Mutating a minibinder against a Bacteroidota 2OG-Fe(II) oxygenase

The surface this binder covers has two main parts: a pair of strands joined by a tyrosine-bearing turn, and a loop carrying a lysine, a tryptophan and a histidine. The target is a 2OG-Fe(II) oxygenase from Bacteroidota, possibly one domain of it, and the binder is a helical protein of 94 residues. Nothing here comes from a binding measurement; structures and outcomes alike are predictions.

Target sequence: MDLFSQQEGPIRSGFQKHILAGGELWVMPNFLSAEKAAAYYRQIKETINWRQEKIKMYGKTHPLPRLTAWHADAGYHYKYAGILCRPDPWTPALLEIKQQIELLLPRQKFNSVLLNLYRDGHDKMGWHADDEKELGVNPTIASVSLGAIRRFDLKHRKNKALKLQIALSPGSLLLMTGGLQHHWLHQVPAQKKVRAARINLTYRKIIGGSQP

Starting binder: MRELESLSPAAQRFFEKDAEYLEDIVKHGPDSGENADERDAKKREALEALEELKEEGPEATAEAREYAREQAEEIRALGIDDIADVMEEVVRRL

Predicted starting complex, target first:
């Protein structure tokens, strides 16, 4: 079945499609106008309760090089460091953006968003995949970029020759679909010349959330 | 779960040196050329400590391997694949 439910010919509502081995990457650079992207950036940066997560490596604690927040429908939880965490509730800005994405993807509903704030070009996110079990097999991941332009890199897990680098500008929507999380890793590398902050909103559907 | 302090002194020394290498990767990324000489020195010190640990015999090595495996699994569960990859290489070398 088609990601968009209905085909509109070879141009898929302004998406640029990258066919990758095992999956697809879709980019819509003008998902939000520059004016809307700037307004959402300010609103989200000012209202979100940003936190800096830490990891423990060989008994020593290190702060991760970014700030984060997680929002979701009531009743969904995740564990961090063995602690069950409740989501922050939806804000108007996060809901408005979710609804705009869902208008483009009528067969897709999202119930959570992970936010990452890269304060400047020293903040980064290392190679990973959105392949947590609670996301199910072949999740559709929708990422909205606000603020500074940052690089987004992909590499194939097995074939080192297969890689892609793109720049994500404010107001762009990126979709990762098919088996992309199973076959590829992605990162936001450091870019020391970037002095302004970037906010990324990663919308996901959590399957089988617990309701009290 | 194993604590670092429960391992042999050679294993503790190895993981302390490997932690210094991992800290550089967290700070600069795995593919950074910045501080390459310093990173290479940290990696070499960790590898030297690893060889000393292996000379203590199979029991000490097995305990360290299980600790490294547990650490790699926790990091992978957090989605930090580049650090988990480095830790899994330690498991393979032990």
């Amino acid at each position: 079945m088609d990601l968009f439910s209905q085909q509109e010919g070879p141009i898929r509502s302004g998406f640029q499609k990258h066919i990758l081995a095992g999956g697809e990457l879709w980019v819509m650079p003008n998902f939000l106008s520059a004016e809307k992207a700037a307004a959402y950036y300010r609103q989200i940066k000012e209202t979100i309760n940003w936190r800096q997560e830490k990891i423990k490596m060989y008994g020593k604690t290190h702060p991760l090089p970014r700030l984060t927040a997680w929002h979701a429908d009531a009743g969904y939880h995740y564990k961090y460091a063995g602690i069950l965490c409740r989501p922050d509730p939806w804000t108007p800005a996060l809901l408005e953006i979710k609804q705009q994405i869902e208008l483009l993807l009528p067969r897709q509903k999202f119930n959570s968003v992970l936010l990452n704030l890269y304060r400047d070009g020293h903040d980064k996110m290392g190679w990973h995949a959105d392949d947590e079990k609670e996301l199910g097999v072949n999740p559709t991941i929708a990422s909205v970029s606000l603020g500074a332009i940052r690089r987004f890199d992909l590499k194939h897990r097995k074939n080192k020759a297969l890689k892609l680098q793109i720049a994500l500008s404010p107001g762009s929507l990126l979709l990762m679909t098919g088996g992309l999380q199973h076959h590829w890793l992605h990162q936001v590398p450091a870019q020391k010349k970037v002095r302004a902050a970037r906010i990324n909103l990663t919308y996901r559907k959590i399957i089988g959330g617990s309701q009290p | 779960m194993r604590e670092l302090e429960s391992l042999s002194p050679a294993a503790q020394r190895f993981f302390e040196k490997d932690a210094e290498y991992l800290e550089d990767i967290v700070k600069h990324g795995p593919d950074s050329g910045e501080n390459a000489d310093e990173r290479d020195a940290k990696k070499r010190e960790a590898l030297e400590a690893l060889e000393e640990l292996k000379e203590e015999g199979p029991e000490a090595t097995a305990e360290a391997r299980e600790y490294a495996r547990e650490q790699a699994e926790e990091i992978r569960a957090l989605g930090i694949d580049d650090i988990a990859d480095v830790m899994e290489e330690v498991v393979r070398r032990l």

At the start, binder residues Phe15, Asp18, Ala19, Leu22, Tyr67, Gln71 and Met87 gather around the target's Tyr58, at the turn. The binder's Ile75, Leu78 and Ile80 rest on target Ile55, while its Asp81 and Asp82 lie along the target loop from Gly126 to Ala129. Every design mutates the running best, initially this starting binder, and is compared with it.

1. Q: Does P30E/E34K/Y67M/M87S strengthen the binder's hold on the target? A: No, predicted binding gets much weaker, and no reliable pose emerges. The binder's Tyr67 and Met87 both lean on target Tyr58, and serine is probably too short to replace methionine there. E34K also puts a positive charge where a glutamate paired with target Lys192. Any of these could contribute.

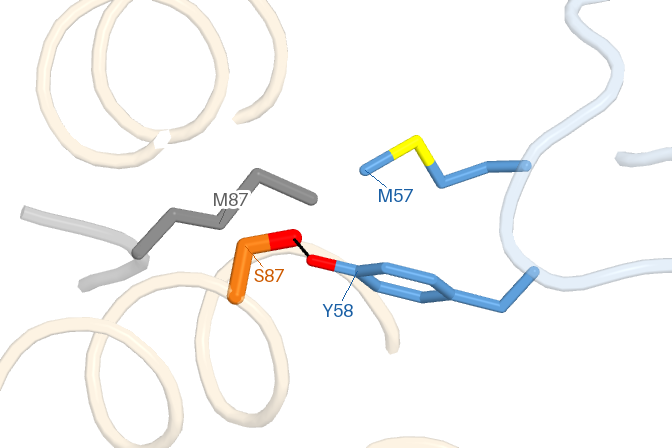
M87S is shown beside target Met57 and Tyr58, with the old side chain gray, the new one orange and the target's residues blue. Here and below, any dashes link polar atoms that lie close in one sampled model; the discussion ignores those that don't recur across predictions.

2. Q: How does E23M/E55R change affinity for the target? A: It probably lowers it. In the binder's first helix, Met23 keeps the glutamate's contact with target His62 and adds Met57, but binder Leu78 comes off target Ile55. Binder position 55, in the second helix, has no lasting target contact as either residue. The contacts do not settle which mutation is responsible.

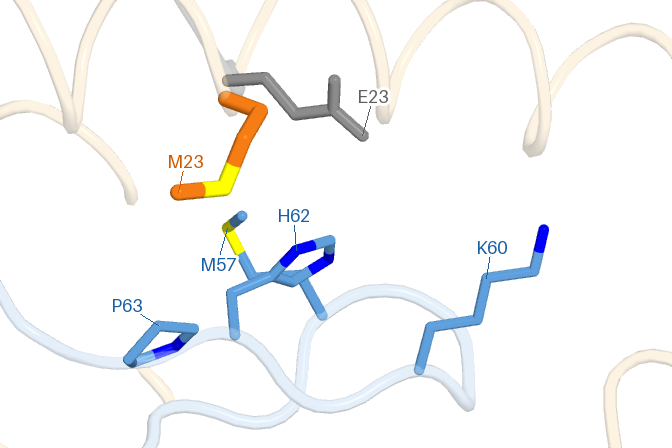
E23M is shown with target Met57, Lys60, His62 and Pro63.

3. Q: Would the binder bind better or worse after K27P/E34L? A: Far worse, the prediction says, with no dependable placement on the target. Binder Lys27 only grazes target Lys124, but it sits in the first helix, which proline may distort because it lacks a backbone NH. Leucine at 34, meanwhile, cannot form the salt bridge to target Lys192.

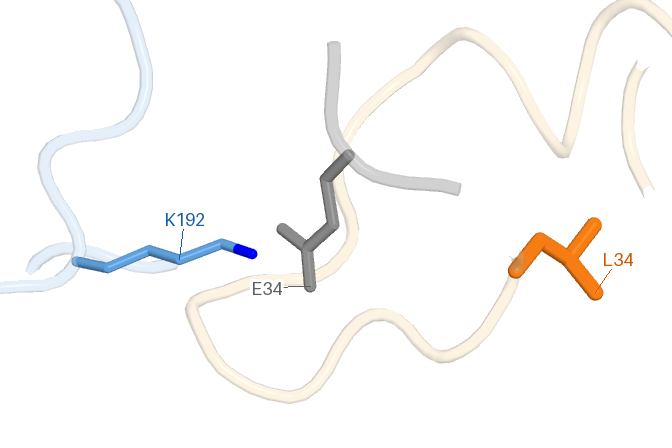
E34L is overlaid on the earlier pose, near target Lys192.

4. Q: Does the F15V/D18I/D31V/E34Q variant retain less affinity than the running best? A: Yes, it is predicted to retain far less, and its pose is uncertain. Binder Phe15 and Asp18 both touch target Tyr58, the latter with a hydrogen bond. Their replacements branch close to the backbone and may fit the ring, or the helix, poorly. The charge facing target Lys192 also disappears, as does Asp31, which brushed target Trp127.

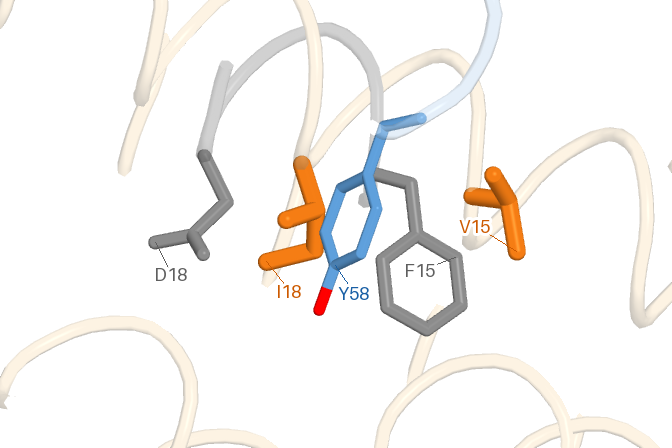
D18I and F15V are shown around target Tyr58.

5. Q: Does the P30L/M87Y variant gain or lose affinity for the target? A: It is predicted to lose a great deal, and no convincing complex forms. Binder Pro30 hardly meets target Trp127, whereas Met87, in the fourth helix, nestles against target Met57 and Tyr58. A rigid ring may not fit where flexible methionine does, though the loop mutation could matter too.

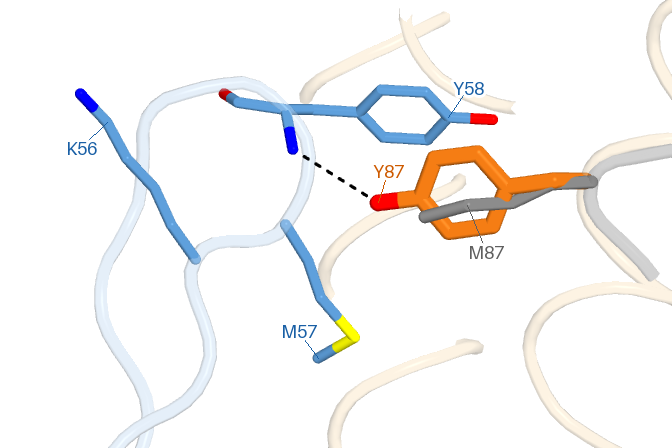
M87Y is shown with target Lys56, Met57 and Tyr58.

6. Q: Does D18L/E23Q/I75T/M87L make this a better binder? A: No, a far worse one by prediction, again without a trustworthy pose. All four positions touch the target: 18 and 87 at Tyr58, 23 at His62 and 75 at Ile55. Leucine cannot offer the hydrogen bond of Asp18, and threonine brings a hydroxyl to a greasy contact, but their effects cannot be separated.

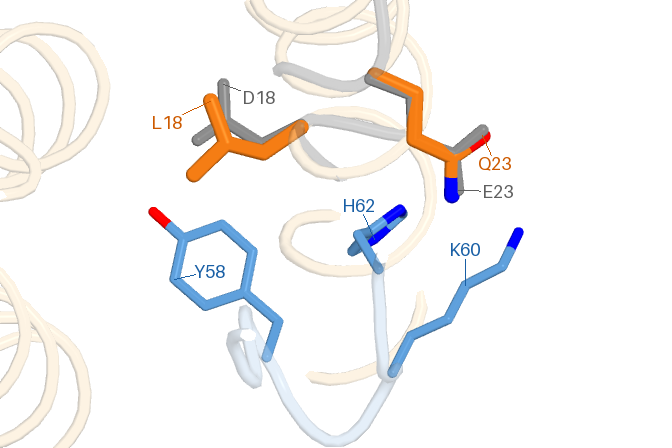
E23Q and D18L are overlaid on the earlier pose, with target Tyr58, Lys60 and His62.

7. Q: Does D18M/Q71E strengthen the binder's grip? A: Yes, it strengthens predicted binding, and both mutations enter the running best. Binder Met18 gives up the hydrogen bond to target Tyr58 but still packs against it, and Glu71 keeps the glutamine's packing and its hydrogen bond to that residue's backbone. Binder Ala19 gains target Lys60, while Ile75 and Leu78 slip off target Ile55. Swapping a charge for a pliable nonpolar chain beside the ring may help, although neither mutation is tested alone.

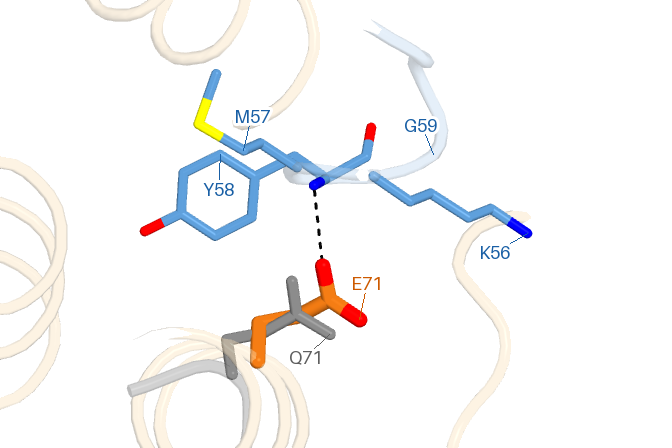
Q71E is shown with target Lys56, Met57, Tyr58 and Gly59.

8. Q: What does E23M/I25L/P30V/I80V do to affinity? A: It probably raises it, and all four mutations carry forward. Binder Met23 lies against target Lys60 as well as His62, and Val80 stays on target Ile55. Leu25 and Val30 scarcely engage the target, yet nearby binder residues gain hydrogen bonds: Lys27 through the backbone to target Lys124, and Asp31 to target Trp127. Removing the proline may let this loop settle. E23M also appears in design 2, which loses, so its company seems to matter.

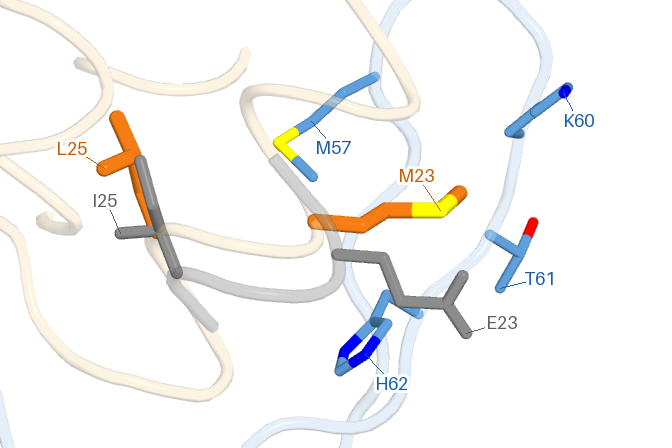
E23M and I25L are shown with target Met57, Lys60, Thr61 and His62.

9. Q: Would binding be better or worse after E16N/V26I/Y67D? A: Much worse, going by the prediction. Binder Ile26 adds target Ile55 and Pro65 to the valine's contacts, and position 16 only skims target Lys60 either way. Asp67, however, loses the tyrosine's contact with target Tyr58. Replacing an aromatic neighbor with a short, charged one is a plausible cause.

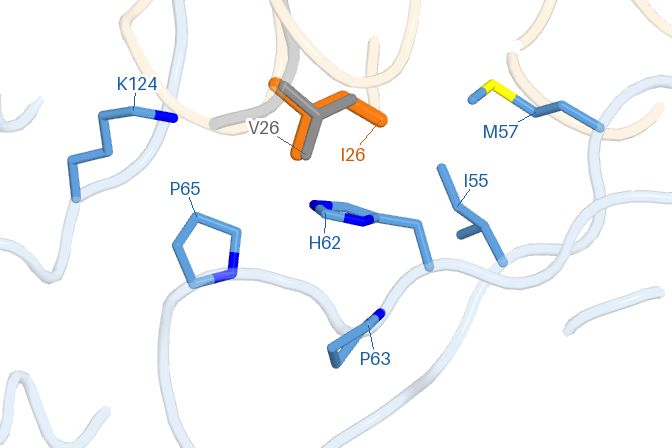
V26I is shown among target Ile55, Met57, His62, Pro65 and Lys124.

10. Q: Does the V26I/D81E variant keep less affinity than the running best? A: Yes, it is expected to keep less. This time binder Ile26 trades target His62 for Ile55. The longer Glu81 forms a salt bridge with target Arg157 and a backbone hydrogen bond with Trp127, but gives up the aspartate's packing on His128 and hydrogen bond to the Ala129 backbone. It also stays near the like charge of target Asp131. A new salt bridge does not guarantee a net gain.

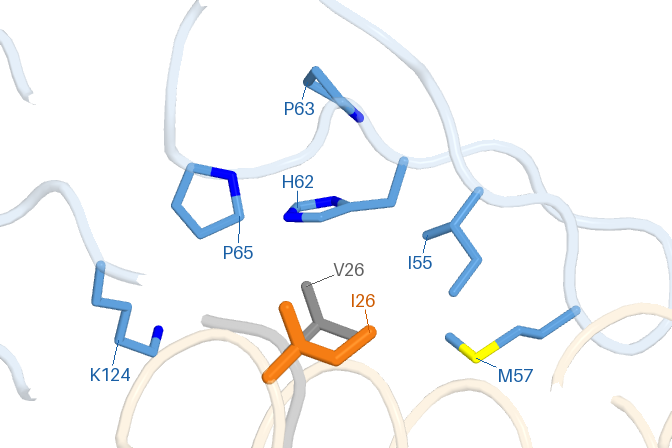
V26I is shown with target Ile55, Met57, His62, Pro63, Pro65 and Lys124.

11. Q: Tell me, does the E20Y/H28F/Y67W/E71R variant gain or lose affinity? A: It loses heavily in the prediction, and the binder shifts. Binder Trp67 hardly reaches target Tyr58, Arg71 loses the glutamate's hold on it, and Met18 comes away too. Tyr20 replaces a salt bridge to target Lys60 with packing, while Phe28 makes no lasting contact. The bulkier residues at 67 and 71 may disrupt the pocket around the target's tyrosine.

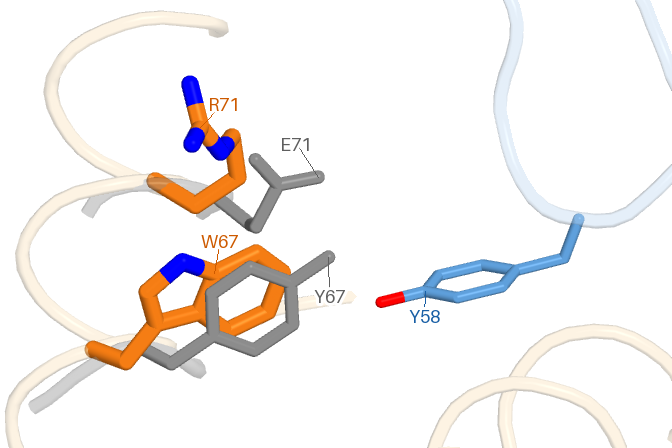
E71R and Y67W are shown by target Tyr58, with the old binder overlaid on the new pose.

12. Q: Does L22E/E71F improve the binder? A: No, it is predicted to be far worse, with no credible pose. Binder Leu22 sits against target Met57 and Tyr58, where a charge would probably be costly to bury. Phenylalanine at 71 has no polar group to continue the hydrogen bond to the target's backbone.

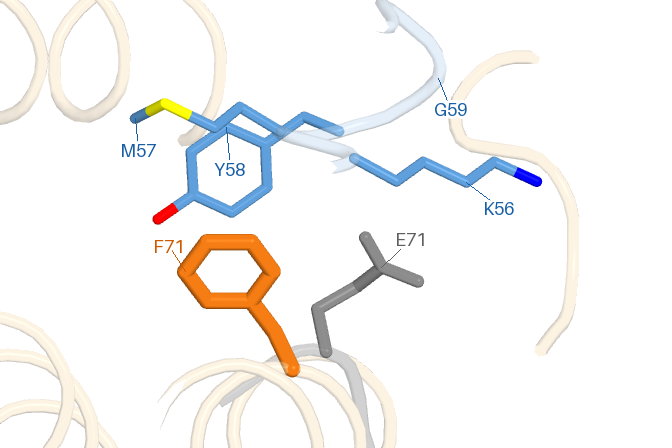
E71F is shown with target Lys56, Met57, Tyr58 and Gly59.

13. Q: Does V26Y/I75Q tighten the binder's hold? A: No, computed binding weakens sharply. Binder Tyr26 leaves target His62 and spreads over Ile55, Leu64 and Pro65. Gln75 exchanges nonpolar packing on target Ile55 and Met57 for a hydrogen bond to the Lys56 backbone. Other binder residues gain target Met57, but Ala19 loses Tyr58 and Asp82 loses Gly126. Perhaps the large ring and polar amide unsettle the fit despite the new contacts.

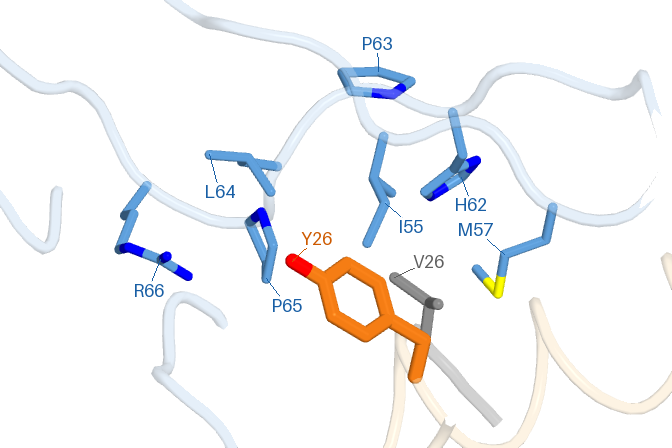
V26Y is shown with target Ile55, Met57, His62, Leu64 and Pro65.

14. Q: How does A19P/E20K/L22V/D82N affect affinity? A: It probably lowers it greatly, and the binder adopts a different pose. Binder Pro19 still touches target Tyr58 but may bend the first helix. Lys20 loses the salt bridge to target Lys60, the shorter Val22 no longer holds Met57 and Tyr58, and Asn82 leaves Gly126 and Trp127. Both main patches suffer, with no single mutation clearly responsible.

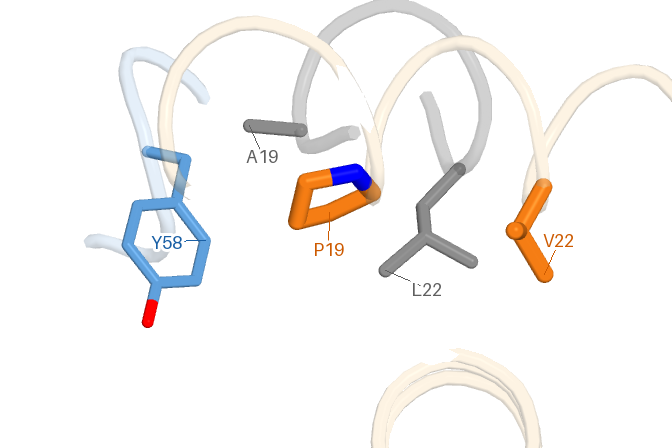
A19P and L22V are shown by target Tyr58, with the old binder overlaid on the new pose.

15. Q: Would the binder do better or worse with L4Y/E34T? A: Worse, the model suggests. Near the binder's N-terminus, Tyr4 only grazes target Tyr58, just as leucine does. Thr34 cannot keep the salt bridge to target Lys192, a likely cost, and a new hydrogen bond from binder Tyr67 to the target's Gly59 backbone apparently does not compensate.

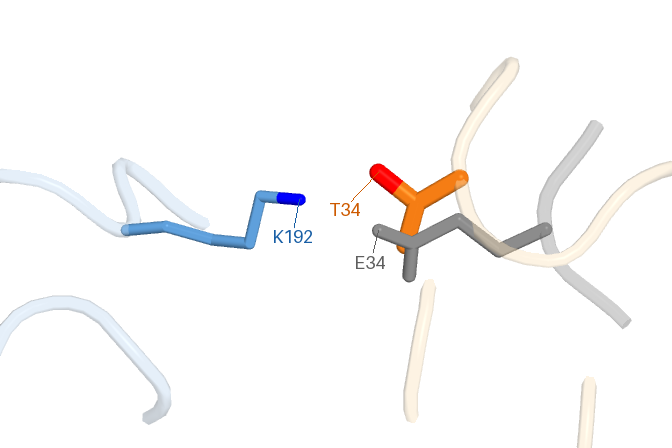
E34T is shown near target Lys192.

16. Q: Does the L4F/M23V/E34Q/E71I variant retain less affinity than the running best? A: Yes, far less is predicted, and the binder finds no reliable position. Isoleucine at 71 cannot hydrogen bond to the backbone of target Tyr58, valine at 23 has less reach toward target Lys60 and His62, and glutamine at 34 offers Lys192 no countercharge. The part played by binder Phe4 is unclear.

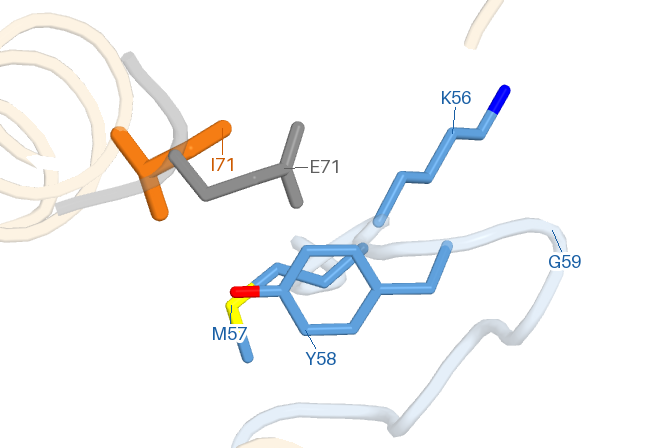
E71I is shown with target Lys56, Met57, Tyr58 and Gly59.

17. Q: Does the E34R/M87A variant gain affinity or lose it? A: It loses a lot of predicted affinity. Binder Arg34 sets a positive charge near target Lys192, likely turning attraction into repulsion, and little Ala87 only just reaches target Tyr58. Binder Leu78 also moves from target Tyr80 and Ala81 to Ile55. Either mutation, or both, could explain the drop.

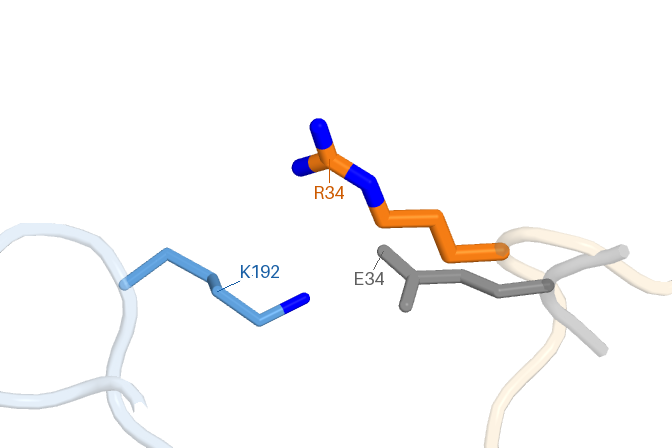
E34R is shown near target Lys192.

18. Q: Does L4M/I75V/V80I make this a better binder? A: Yes, by prediction it does, and it becomes the running best. Binder Met4 settles against target Tyr58, which leucine only brushed. Val75 lets go of target Met57 but keeps Ile55, while the restored Ile80 touches both Ile55 and Leu64. Shrinking one side chain and enlarging its neighbor may fit this nonpolar patch better, though the three mutations share the credit.

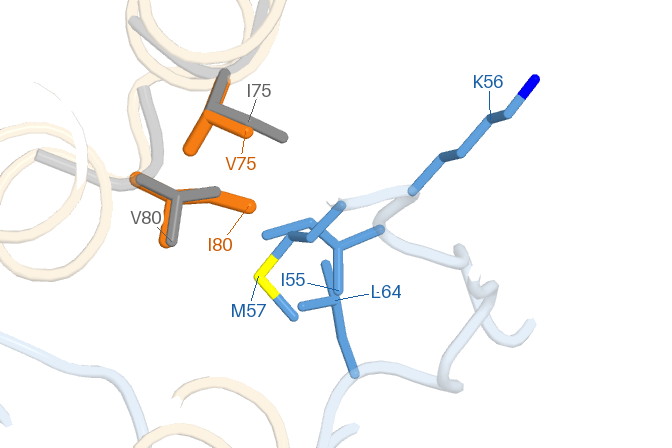
I75V and V80I are shown with target Ile55, Lys56, Met57 and Leu64.

Design 18 is the best overall, with a confidently modelled interface and far better predicted binding than the start. It carries L4M/D18M/E23M/I25L/P30V/Q71E/I75V.

Final binder: MREMESLSPAAQRFFEKMAEYLMDLVKHGVDSGENADERDAKKREALEALEELKEEGPEATAEAREYAREEAEEVRALGIDDIADVMEEVVRRL

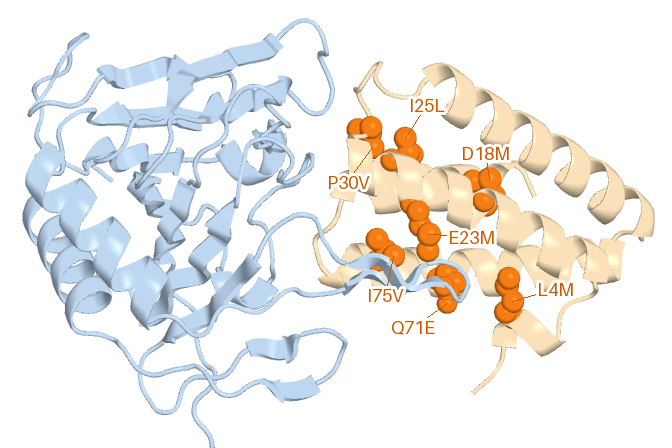
The final complex shows the target in pale blue and the binder in pale orange, with side chains that differ from the start as orange spheres.

What does this target want? Since mutations always come in groups, the answers are inferences. The predictions favor enclosing target Tyr58 and neighboring Met57 with largely nonpolar binder side chains: methionines at 4, 18 and 87, plus Phe15, Ala19, Leu22 and Tyr67. Glutamate or glutamine at 71 adds a hydrogen bond to the target's backbone. Every design that replaces Leu22, Tyr67 or Met87 fares much worse.

Beside this pocket, they favor modest aliphatic residues, with binder Val26 against target Met57 and His62 and binder Val75 and Ile80 against target Ile55, and a longer Met23 across target Lys60 and His62. The target's loop is met by polar contacts from the backbone of binder Lys27 and from aspartates at 31, 81 and 82. Glu34 seems worth keeping, as every design replacing it loses, although its salt bridge to target Lys192 is not among the final model's contacts.

The predictions argue against prolines within the first helix, larger residues at 26, polar residues at 75, and arginine or nonpolar residues at 71.